# Fitting an antibody to a barstar-domain protein

How does an antibody grip a surface where carboxylates crowd along one helix, with aromatic rings, exposed loop backbone and small residues nearby? Covering a charged group means stripping away its water, so the binder has to repay that cost while also suiting the less polar patches. That was the problem posed by our target, a bacterial protein containing a barstar (barnase inhibitor) domain.

The target sequence: MNQTNSPERTLTIDGARIDGIADFYAEINRVFMAQEDWELGVSLDAVDDMLYGGYGAAQGNAPVRLRWLNAEHSRTRLDIAATRAHYLDKLARPDTFNHQHWLGVLHALEAGQGPTYFEQICQVIAGHPHFTLELA

The starting antibody Fv: VH: QVQLQESGPGLVKPSQTLSLTCSFSGFPNPGDEIAVGWIRQPSGKGLEWLAHIRFSGRTYYNPSLKSRLTISKDTSKNQVSLKITSVTAADTAVYFCAHSLDNGTPLLYWGQGTLVTVSS VL: DIQMTQSTSSLSASVGDRVTITCRASQSILYNFNWYQQKPGKAVKLLIYYANVVQSGVPSRFSGSGSGTDYTLTISSLQQEDFATYFCQQYLNNPWTFGQGTKLEIK

Here is the predicted structure of the unmutated complex.
């Protein structure tokens, strides 16, 4: 017997709109924060906080299927090059970001260790059991 | 560089509230999303995460203890506090505070710990 | 809750030995995994984060590996200062949980 109608909500992000980290946050705000009069901060901590269900479309504890359409496009645009650029931006501002720490993180990335930005996003989502991530 | 130091009462009677303070210095750069957490270790046992607070103000608690825990910060004093209500002998442990940076929760720098004994 | 199991509570080894310490998660944790070193009278020290990234200032003889549910810490040539208790930790979800610890003792 096939299950054709679930009480689970579906939220869809369009990976074709995601050409870099800034675009990822624009898409997150478009999908999750449409009913709010403020925008989510541009950080994975903010995404993590949101996914606990305190506000926006993530509100509540009901199961959510999160469909990431065109995920391979997003993966490519959020891969090692984007991740490197993100860390280099932090390194360019040593009064703002811990230079020794981010230099170590960048070095690990260049050695093929540590996550890409795409992987970091997926890991944050995976930490919230009522969300099921579907890469399409 | 970053240094954390716990302070607490040493001895607390059952049913009282345990209050702990983490004082920190040498804090890293203002753009990093900083969190301070509390971990405890009963004698001869493993580590138990209790709570953490991000400097944005968001708080996180171990669900098994949430009803008894309150974590708060005072940024003007560079302090984070933890309160545990209605203590019992099971709350006897060394209490650590620890600091983490953005994009993960490795507990990068730890204090030396402070022993709290719950005894009549 | 995600349970972290270090099947070996105590391990004896000699200086110069290659040592491995294992940790198993009750479900996949996607590299959200750290190793810590604890010595009596000293602050706990982060060794490895994201399962395989060696923290700045940690000697190169330490390495981490693993994926999914199974993770290992390796010390390639044990030194006198490495005798300590080692804890694994997951941080994928709340509550963050630690393994029970593996005490590495001199043989």
């Amino acid at each position: 017997m096939n299950q054709t109608n679930s009480p689970e909500r579906t939220l869809t992000i369009d990976g074709a709109r995601i050409d870099g980290i800034a675009d990822f946050y624009a898409e997150i705000n478009r999908v999750f924060m449409a009913q709010e009069d403020w925008e989510l901060g541009v950080s994975l901590d903010a995404v993590d906080d949101m996914l606990y269900g305190g506000y926006g479309a993530a509100q509540g504890n009901a199961p959510v299927r999160l469909r990431w359409l065109n995920a391979e496009h997003s993966r490519t645009r959020l891969d090692i090059a984007a991740t490197r650029a993100h860390y280099l931006d932090k390194l360019a501002r040593p009064d703002t970001f811990n230079h020794q720490h981010w230099l170590g993180v960048l070095h690990a990335l260049e050695a093929g260790q540590g996550p890409t930005y795409f992987e970091q996003i997926c890991q944050v989502i995976a930490g919230h059991p009522h969300f099921t991530l579907e890469l399409a | 560089q970053v240094q954390l130091q716990e302070s607490g009462p040493g001895l607390v009677k059952p049913s009282q509230t345990l209050s702990l303070t983490c004082s920190f210095s040498g804090f890293p750069n203002p753009g990093d999303e900083i969190a301070v957490g509390w971990i405890r270790q009963p004698s001869g046992k493993g580590l138990e995460w209790l709570a953490h607070i991000r400097f944005s103000g968001r708080t996180y608690y171990n669900p098994s203890l949430k009803s008894r825990l309150t974590i708060s910060k005072d940024t003007s004093k560079n302090q984070v506090s933890l309160k545990i209500t209605s203590v019992t002998a099971a709350d006897t442990a060394v209490y650590f505070c620890a600091h983490s940076l953005d994009n993960g929760t490795p507990l990068l720098y730890w204090g030396q710990g402070t022993l709290v004994t719950v005894s009549s | 809750d995600i349970q972290m199991t270090q099947s070996t509570s105590s391990l004896s080894a000699s200086v110069g030995d290659r040592v491995t310490i294992t940790c198993r998660a009750s479900q996949s944790i996607l590299y959200n995994f750290n190793w810590y070193q604890q010595k009596p009278g000293k602050a706990v020290k982060l060794l490895i984060y994201y399962a395989n990234v060696v923290q700045s200032g940690v000697p190169s003889r330490f390495s981490g590996s693993g994926s999914g549910t199974d993770y290992t810490l390796t010390i390639s040539s044990l030194q006198q200062e490495d005798f300590a208790t080692y804890f694994c930790q997951q941080y994928l979800n709340n509550p963050w949980t630690f393994g029970q610890g593996t005490k590495l003792e001199i043989k």

The prefixes H: and L: mark the antibody's heavy and light chains, each numbered sequentially, and residues without a prefix belong to the target. All structures and binding effects were computed, and none was checked by experiment.

## 1. H:Y60I + L:L30M

With H:Y60I + L:L30M, predicted affinity rose over the starting design. H:Tyr60, in CDR-H2, had hydrogen-bonded to Asp49 and rested against Tyr52; isoleucine kept only the Tyr52 contact. In CDR-L1, L:Leu30 had made a backbone hydrogen bond to Gln123, whereas methionine lay against Gln123 and Ala126. Better nonpolar fit may have outweighed the lost bonds, though neither replacement could be credited alone. Both were carried into the running best.

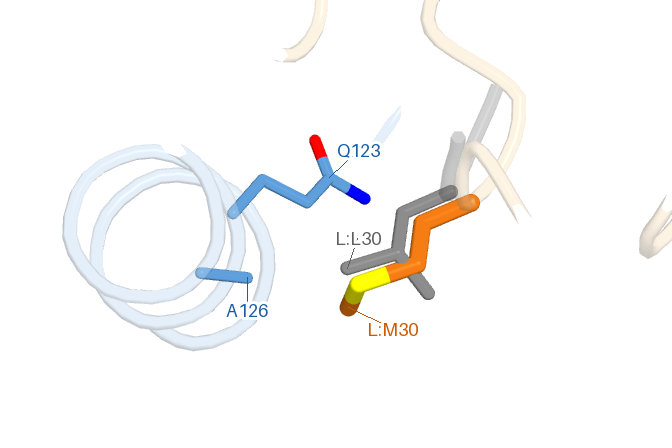
L:L30M beside Gln123 and Ala126, with the old side chain gray, the new one orange and target residues blue. The close-ups each come from a single predicted structure, whose polar contacts are dashed; the text follows the consensus of the predictions, so the two can differ.

## 2. H:N29R + H:D102K

The predicted effect of H:N29R + H:D102K was strongly negative. H:Asn29, in CDR-H1, had hydrogen-bonded to the backbone of Pro94 and Asn98 and nestled against Thr96, Phe97 and Asn98. H:Asp102, in CDR-H3, had sat near the like charge of Asp45, so you might have expected lysine to help. But the complex could not be modelled reliably, leaving no new contacts to explain the loss. The pair was dropped.

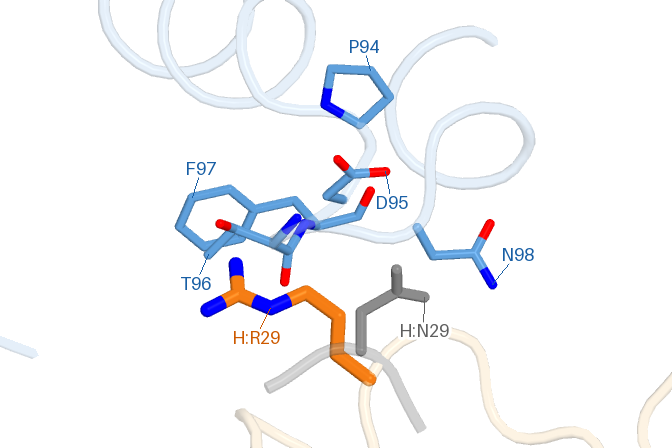
H:N29R laid onto the earlier pose, beside the target loop from Pro94 to Asn98.

## 3. H:N29L

H:N29L left predicted affinity essentially unchanged. Leucine kept none of the asparagine's contacts, and its neighbours lost interactions with Thr96 and Asn98. Elsewhere, however, H:Glu33 gained a salt bridge to Lys90, H:Leu108 met His101, and L:Ser56 hydrogen-bonded to Gln100. Those gains apparently offset the losses, suggesting that the asparagine was dispensable. The running best stayed as it was.

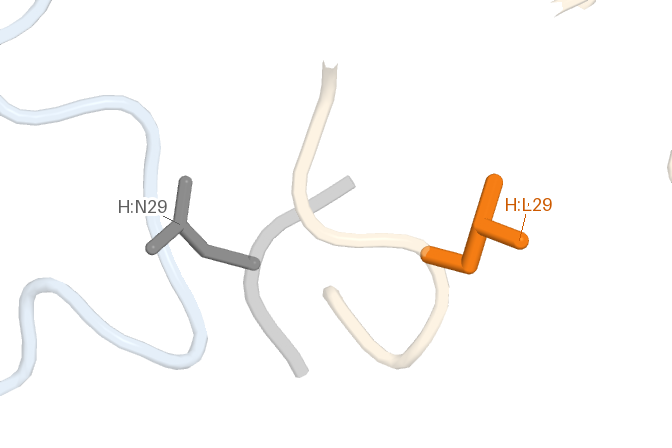
H:N29L with the old binder laid onto the new pose and no target residue near enough to draw.

## 4. H:N29H + L:N32M

The modelled interface deteriorated with H:N29H + L:N32M. Histidine, like leucine, found no lasting hold on the loop that asparagine had engaged. In CDR-L1, L:Asn32 had only grazed Gln123, while methionine reached Glu119 and Cys122. The antibody also sat differently on the target, making the loss hard to assign to either replacement. Neither was kept.

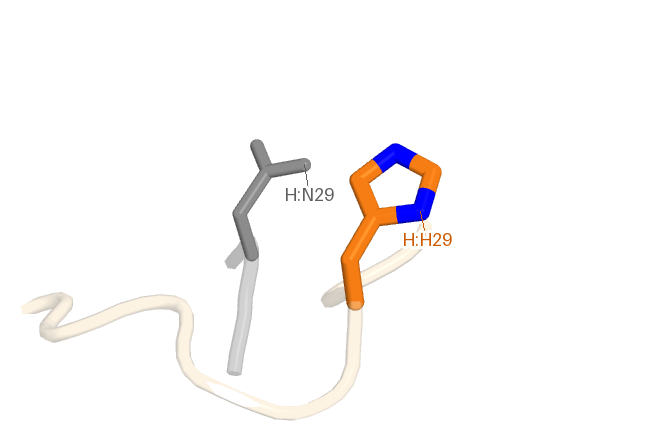
H:N29H with the old binder laid onto the new pose and no target residue within drawing range.

## 5. H:R54Y + L:Y50L

Predicted affinity fell sharply with H:R54Y + L:Y50L. H:Arg54, in CDR-H2, had formed salt bridges with Asp45, Asp48 and Asp49. L:Tyr50, in CDR-L2, had covered Gly114 and Pro115 and hydrogen-bonded to Gln123. No trustworthy arrangement emerged for the new design, which was discarded. Removing a positive charge from the acidic helix and a hydrogen-bonding ring from the other patch could each have contributed.

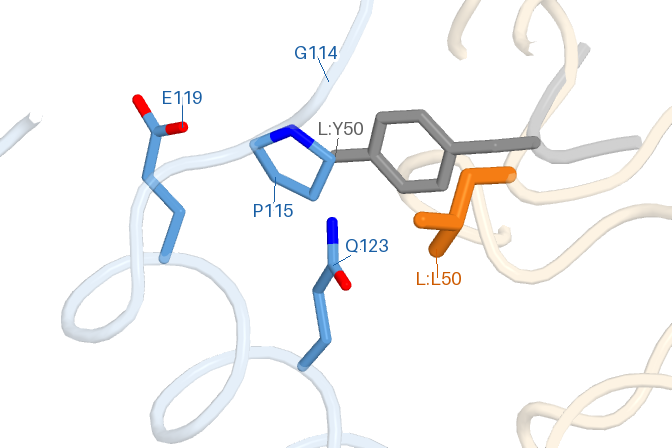
L:Y50L with Gly114, Pro115, Glu119 and Gln123.

## 6. H:N29T + L:M30H

H:N29T + L:M30H had a large negative predicted effect. It exchanged the loop-binding asparagine for a branched side chain, and the methionine against Gln123 and Ala126 for a stiffer, more polar ring. Either might have fitted poorly, but the antibody's placement was too uncertain to tell. The running best stood.

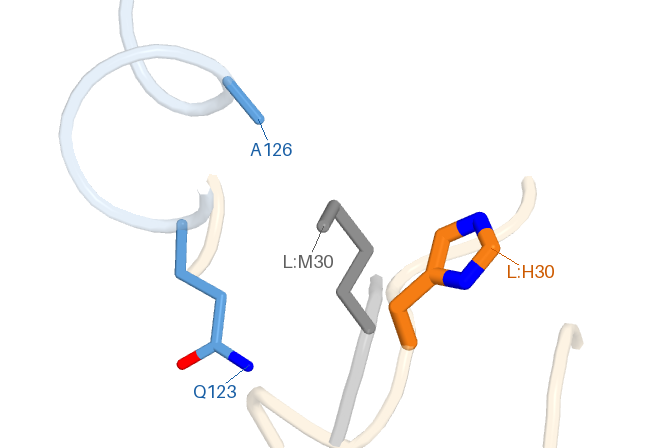
L:M30H laid onto the earlier pose, near Gln123 and Ala126.

## 7. H:N103G + H:P106I

With H:N103G + H:P106I, both in CDR-H3, the modelled interface deteriorated severely. The backbone of H:Asn103 had hydrogen-bonded to Asp45, while H:Pro106 had no regular partner on the target. Introducing glycine and removing proline both loosen a backbone, so the loop may have lost a useful shape. Without a dependable new structure, that remained conjecture. The pair was set aside.

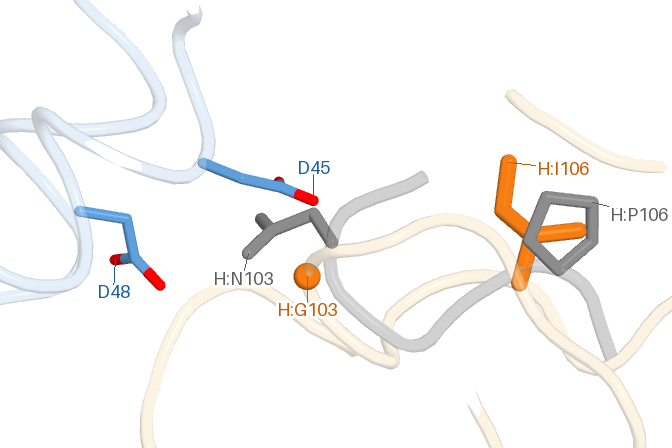
H:N103G + H:P106I laid onto the earlier pose, with Asp45 and Asp48.

## 8. H:R54N

H:R54N alone made predicted affinity fall steeply. Arginine had bridged Asp45, Asp48 and Asp49; with asparagine, no convincing binding mode remained. Here the loss could be assigned to a single replacement. Asparagine can donate hydrogen bonds, but it is short and neutral, and this cluster probably called for arginine's reach and charge. H:Arg54 stayed.

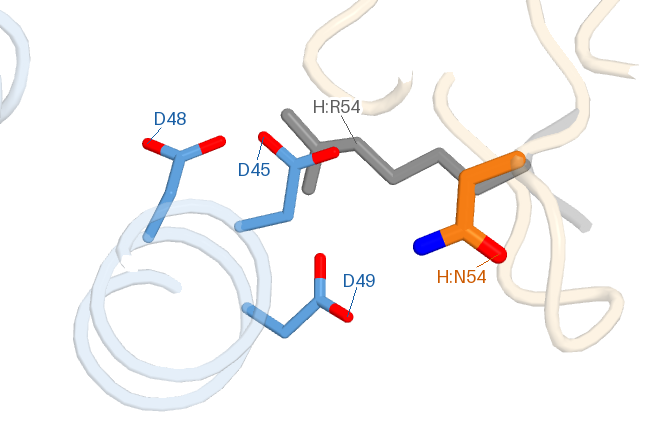
H:R54N laid onto the earlier pose, with Asp45, Asp48 and Asp49.

## 9. H:R58F + H:L101S

The modelled interface improved with H:R58F + H:L101S. In CDR-H2, H:Arg58 had made a salt bridge to Asp49 and a hydrogen bond to its backbone. Phenylalanine surrendered both but still leaned against Asp49 and Tyr52. In CDR-H3, serine preserved leucine's contact with His101 and added a hydrogen bond to it.

So the arginines were not equally necessary. Perhaps H:Arg54 already compensated Asp49 well enough, although the serine could also have masked a cost. Both replacements entered the running best.

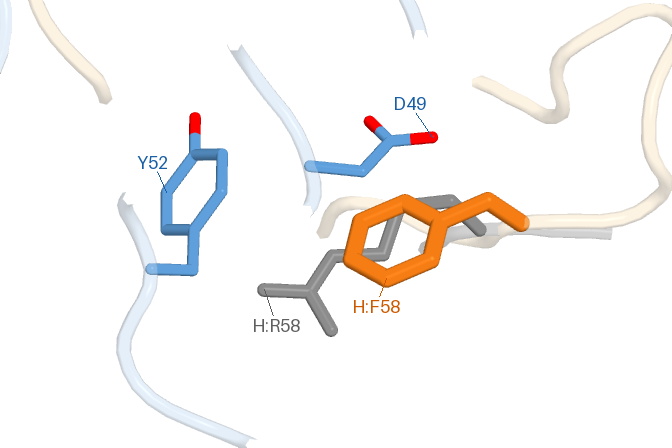
H:R58F beside Asp49 and Tyr52.

## 10. H:E33G

The predicted effect of H:E33G was positive. This CDR-H1 glutamate had held no persistent contact in the running best, whereas glycine hydrogen-bonded through its backbone to Asp45. H:Asn103 also gained contact with Leu44, and the framework residue L:Tyr49 with Val105. Removing a carboxylate and its bulk plausibly let the antibody settle closer to the acidic helix. This design became the running best.

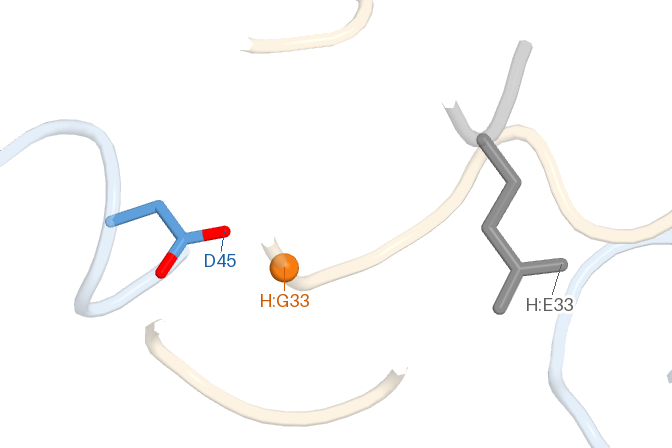
H:E33G near Asp45, with the old binder laid onto the new pose.

## 11. L:N32L + L:N52R

Predicted affinity held about level with L:N32L + L:N52R. Leucine made fuller contact with Gln123 than asparagine had. In CDR-L2, L:Asn52 had bonded to Gln113 through its own backbone; arginine lay along Gln113 and bonded to that residue's backbone, and L:Tyr50 reached it too. The added contacts brought no clear benefit, and the pair was not retained.

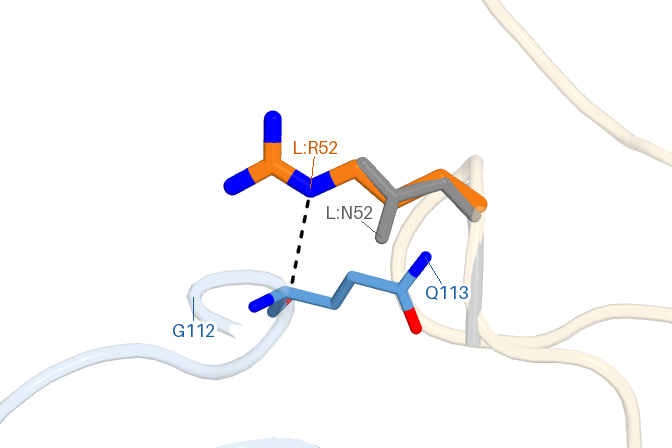
L:N52R beside Gly112 and Gln113.

## 12. H:D102Q + L:N32L

With H:D102Q + L:N32L, predicted affinity fell. In the running best, H:Asp102 hydrogen-bonded to His101 and fitted against both it and Trp102. Glutamine merely brushed Trp102 and other nearby residues. L:Leu32 again met Gln123, and H:Asp32 gained hydrogen bonds to Asn98 and Trp102, but L:Tyr49 lost Val105. Because the leucine had been tolerated in design 11, suspicion fell on the glutamine, without proof. Neither was adopted.

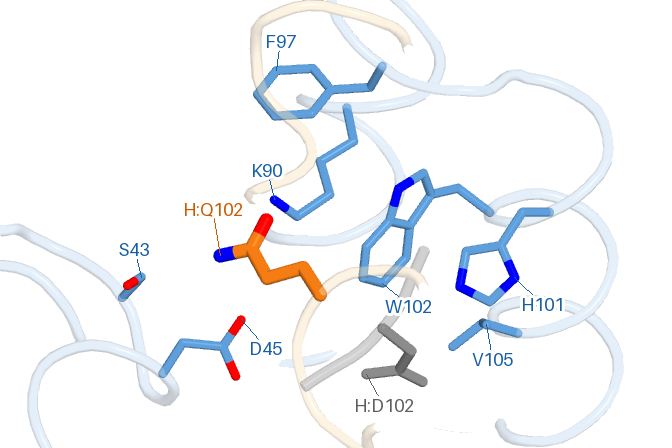
H:D102Q among target residues including Asp45, Lys90, Phe97, His101 and Trp102.

## 13. H:D102Q + H:T105R

The modelled interface deteriorated greatly with H:D102Q + H:T105R. Glutamine stayed against Trp102 but lost aspartate's bond to His101. Further along CDR-H3, arginine formed a salt bridge with Asp48, where threonine had lacked a stable partner. H:Asp32 again gained its hydrogen bonds, while L:Asn93 lost one to the Gly127 backbone. Even a new salt bridge did not rescue this design, and the running best was unchanged.

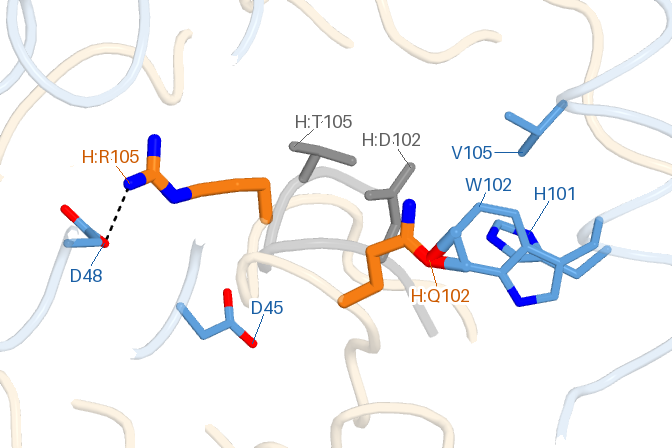
H:D102Q + H:T105R with Asp45, Asp48, His101, Trp102 and Val105.

## 14. H:T105R

On its own, H:T105R had a roughly neutral predicted effect and was not kept. Neither threonine nor arginine engaged the target consistently, so the Asp48 salt bridge did not recur. Design 13 differed from this one only by H:D102Q, which tied its loss to that replacement, at least alongside H:Arg105.

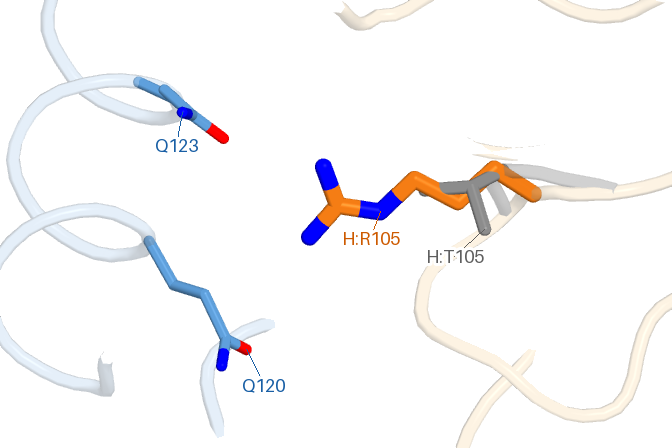
H:T105R with Gln120 and Gln123.

## What the predictions favored

Design 10 was the best overall, combining H:E33G + H:R58F + H:Y60I + H:L101S + L:L30M. Its interface was modelled with confidence, and its predicted affinity stood far above the start.

Its sequence: VH: QVQLQESGPGLVKPSQTLSLTCSFSGFPNPGDGIAVGWIRQPSGKGLEWLAHIRFSGFTIYNPSLKSRLTISKDTSKNQVSLKITSVTAADTAVYFCAHSSDNGTPLLYWGQGTLVTVSS VL: DIQMTQSTSSLSASVGDRVTITCRASQSIMYNFNWYQQKPGKAVKLLIYYANVVQSGVPSRFSGSGSGTDYTLTISSLQQEDFATYFCQQYLNNPWTFGQGTKLEIK

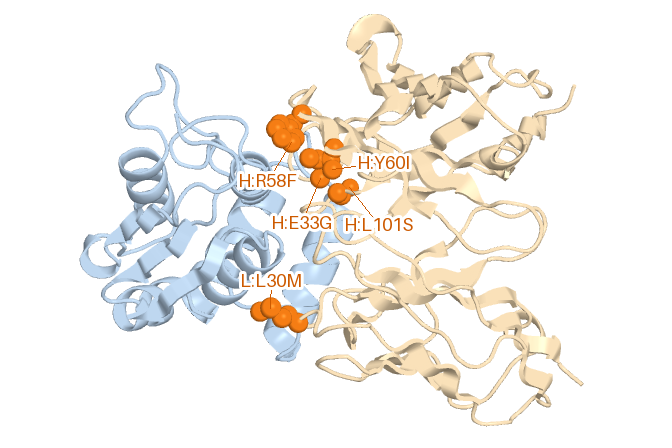
The whole final complex, with the target pale blue, the binder pale orange and side chains that differ from the start as orange spheres.

So what did this target want? The predictions most clearly favored a long, positive side chain, H:Arg54, facing Asp45, Asp48 and Asp49, with tiny H:Gly33 offering backbone to Asp45. Near His101 and Trp102 they favored short hydrogen-bonding residues, H:Asp102 and possibly H:Ser101.

Nonpolar side chains suited the surrounding patches, with H:Phe58 and H:Ile60 against Tyr52 and L:Met30 against Gln123, while aromatic L:Tyr50 covered Gly114 and Pro115. The evidence for these came only from paired replacements.

The predictions argued against giving up H:Arg54, putting glutamine in place of H:Asp102, keeping glutamate at H:33 or, more tentatively, loosening CDR-H3. They also gave no general reward for adding positive charge against this acidic site: the charge that mattered sat directly on the aspartate cluster.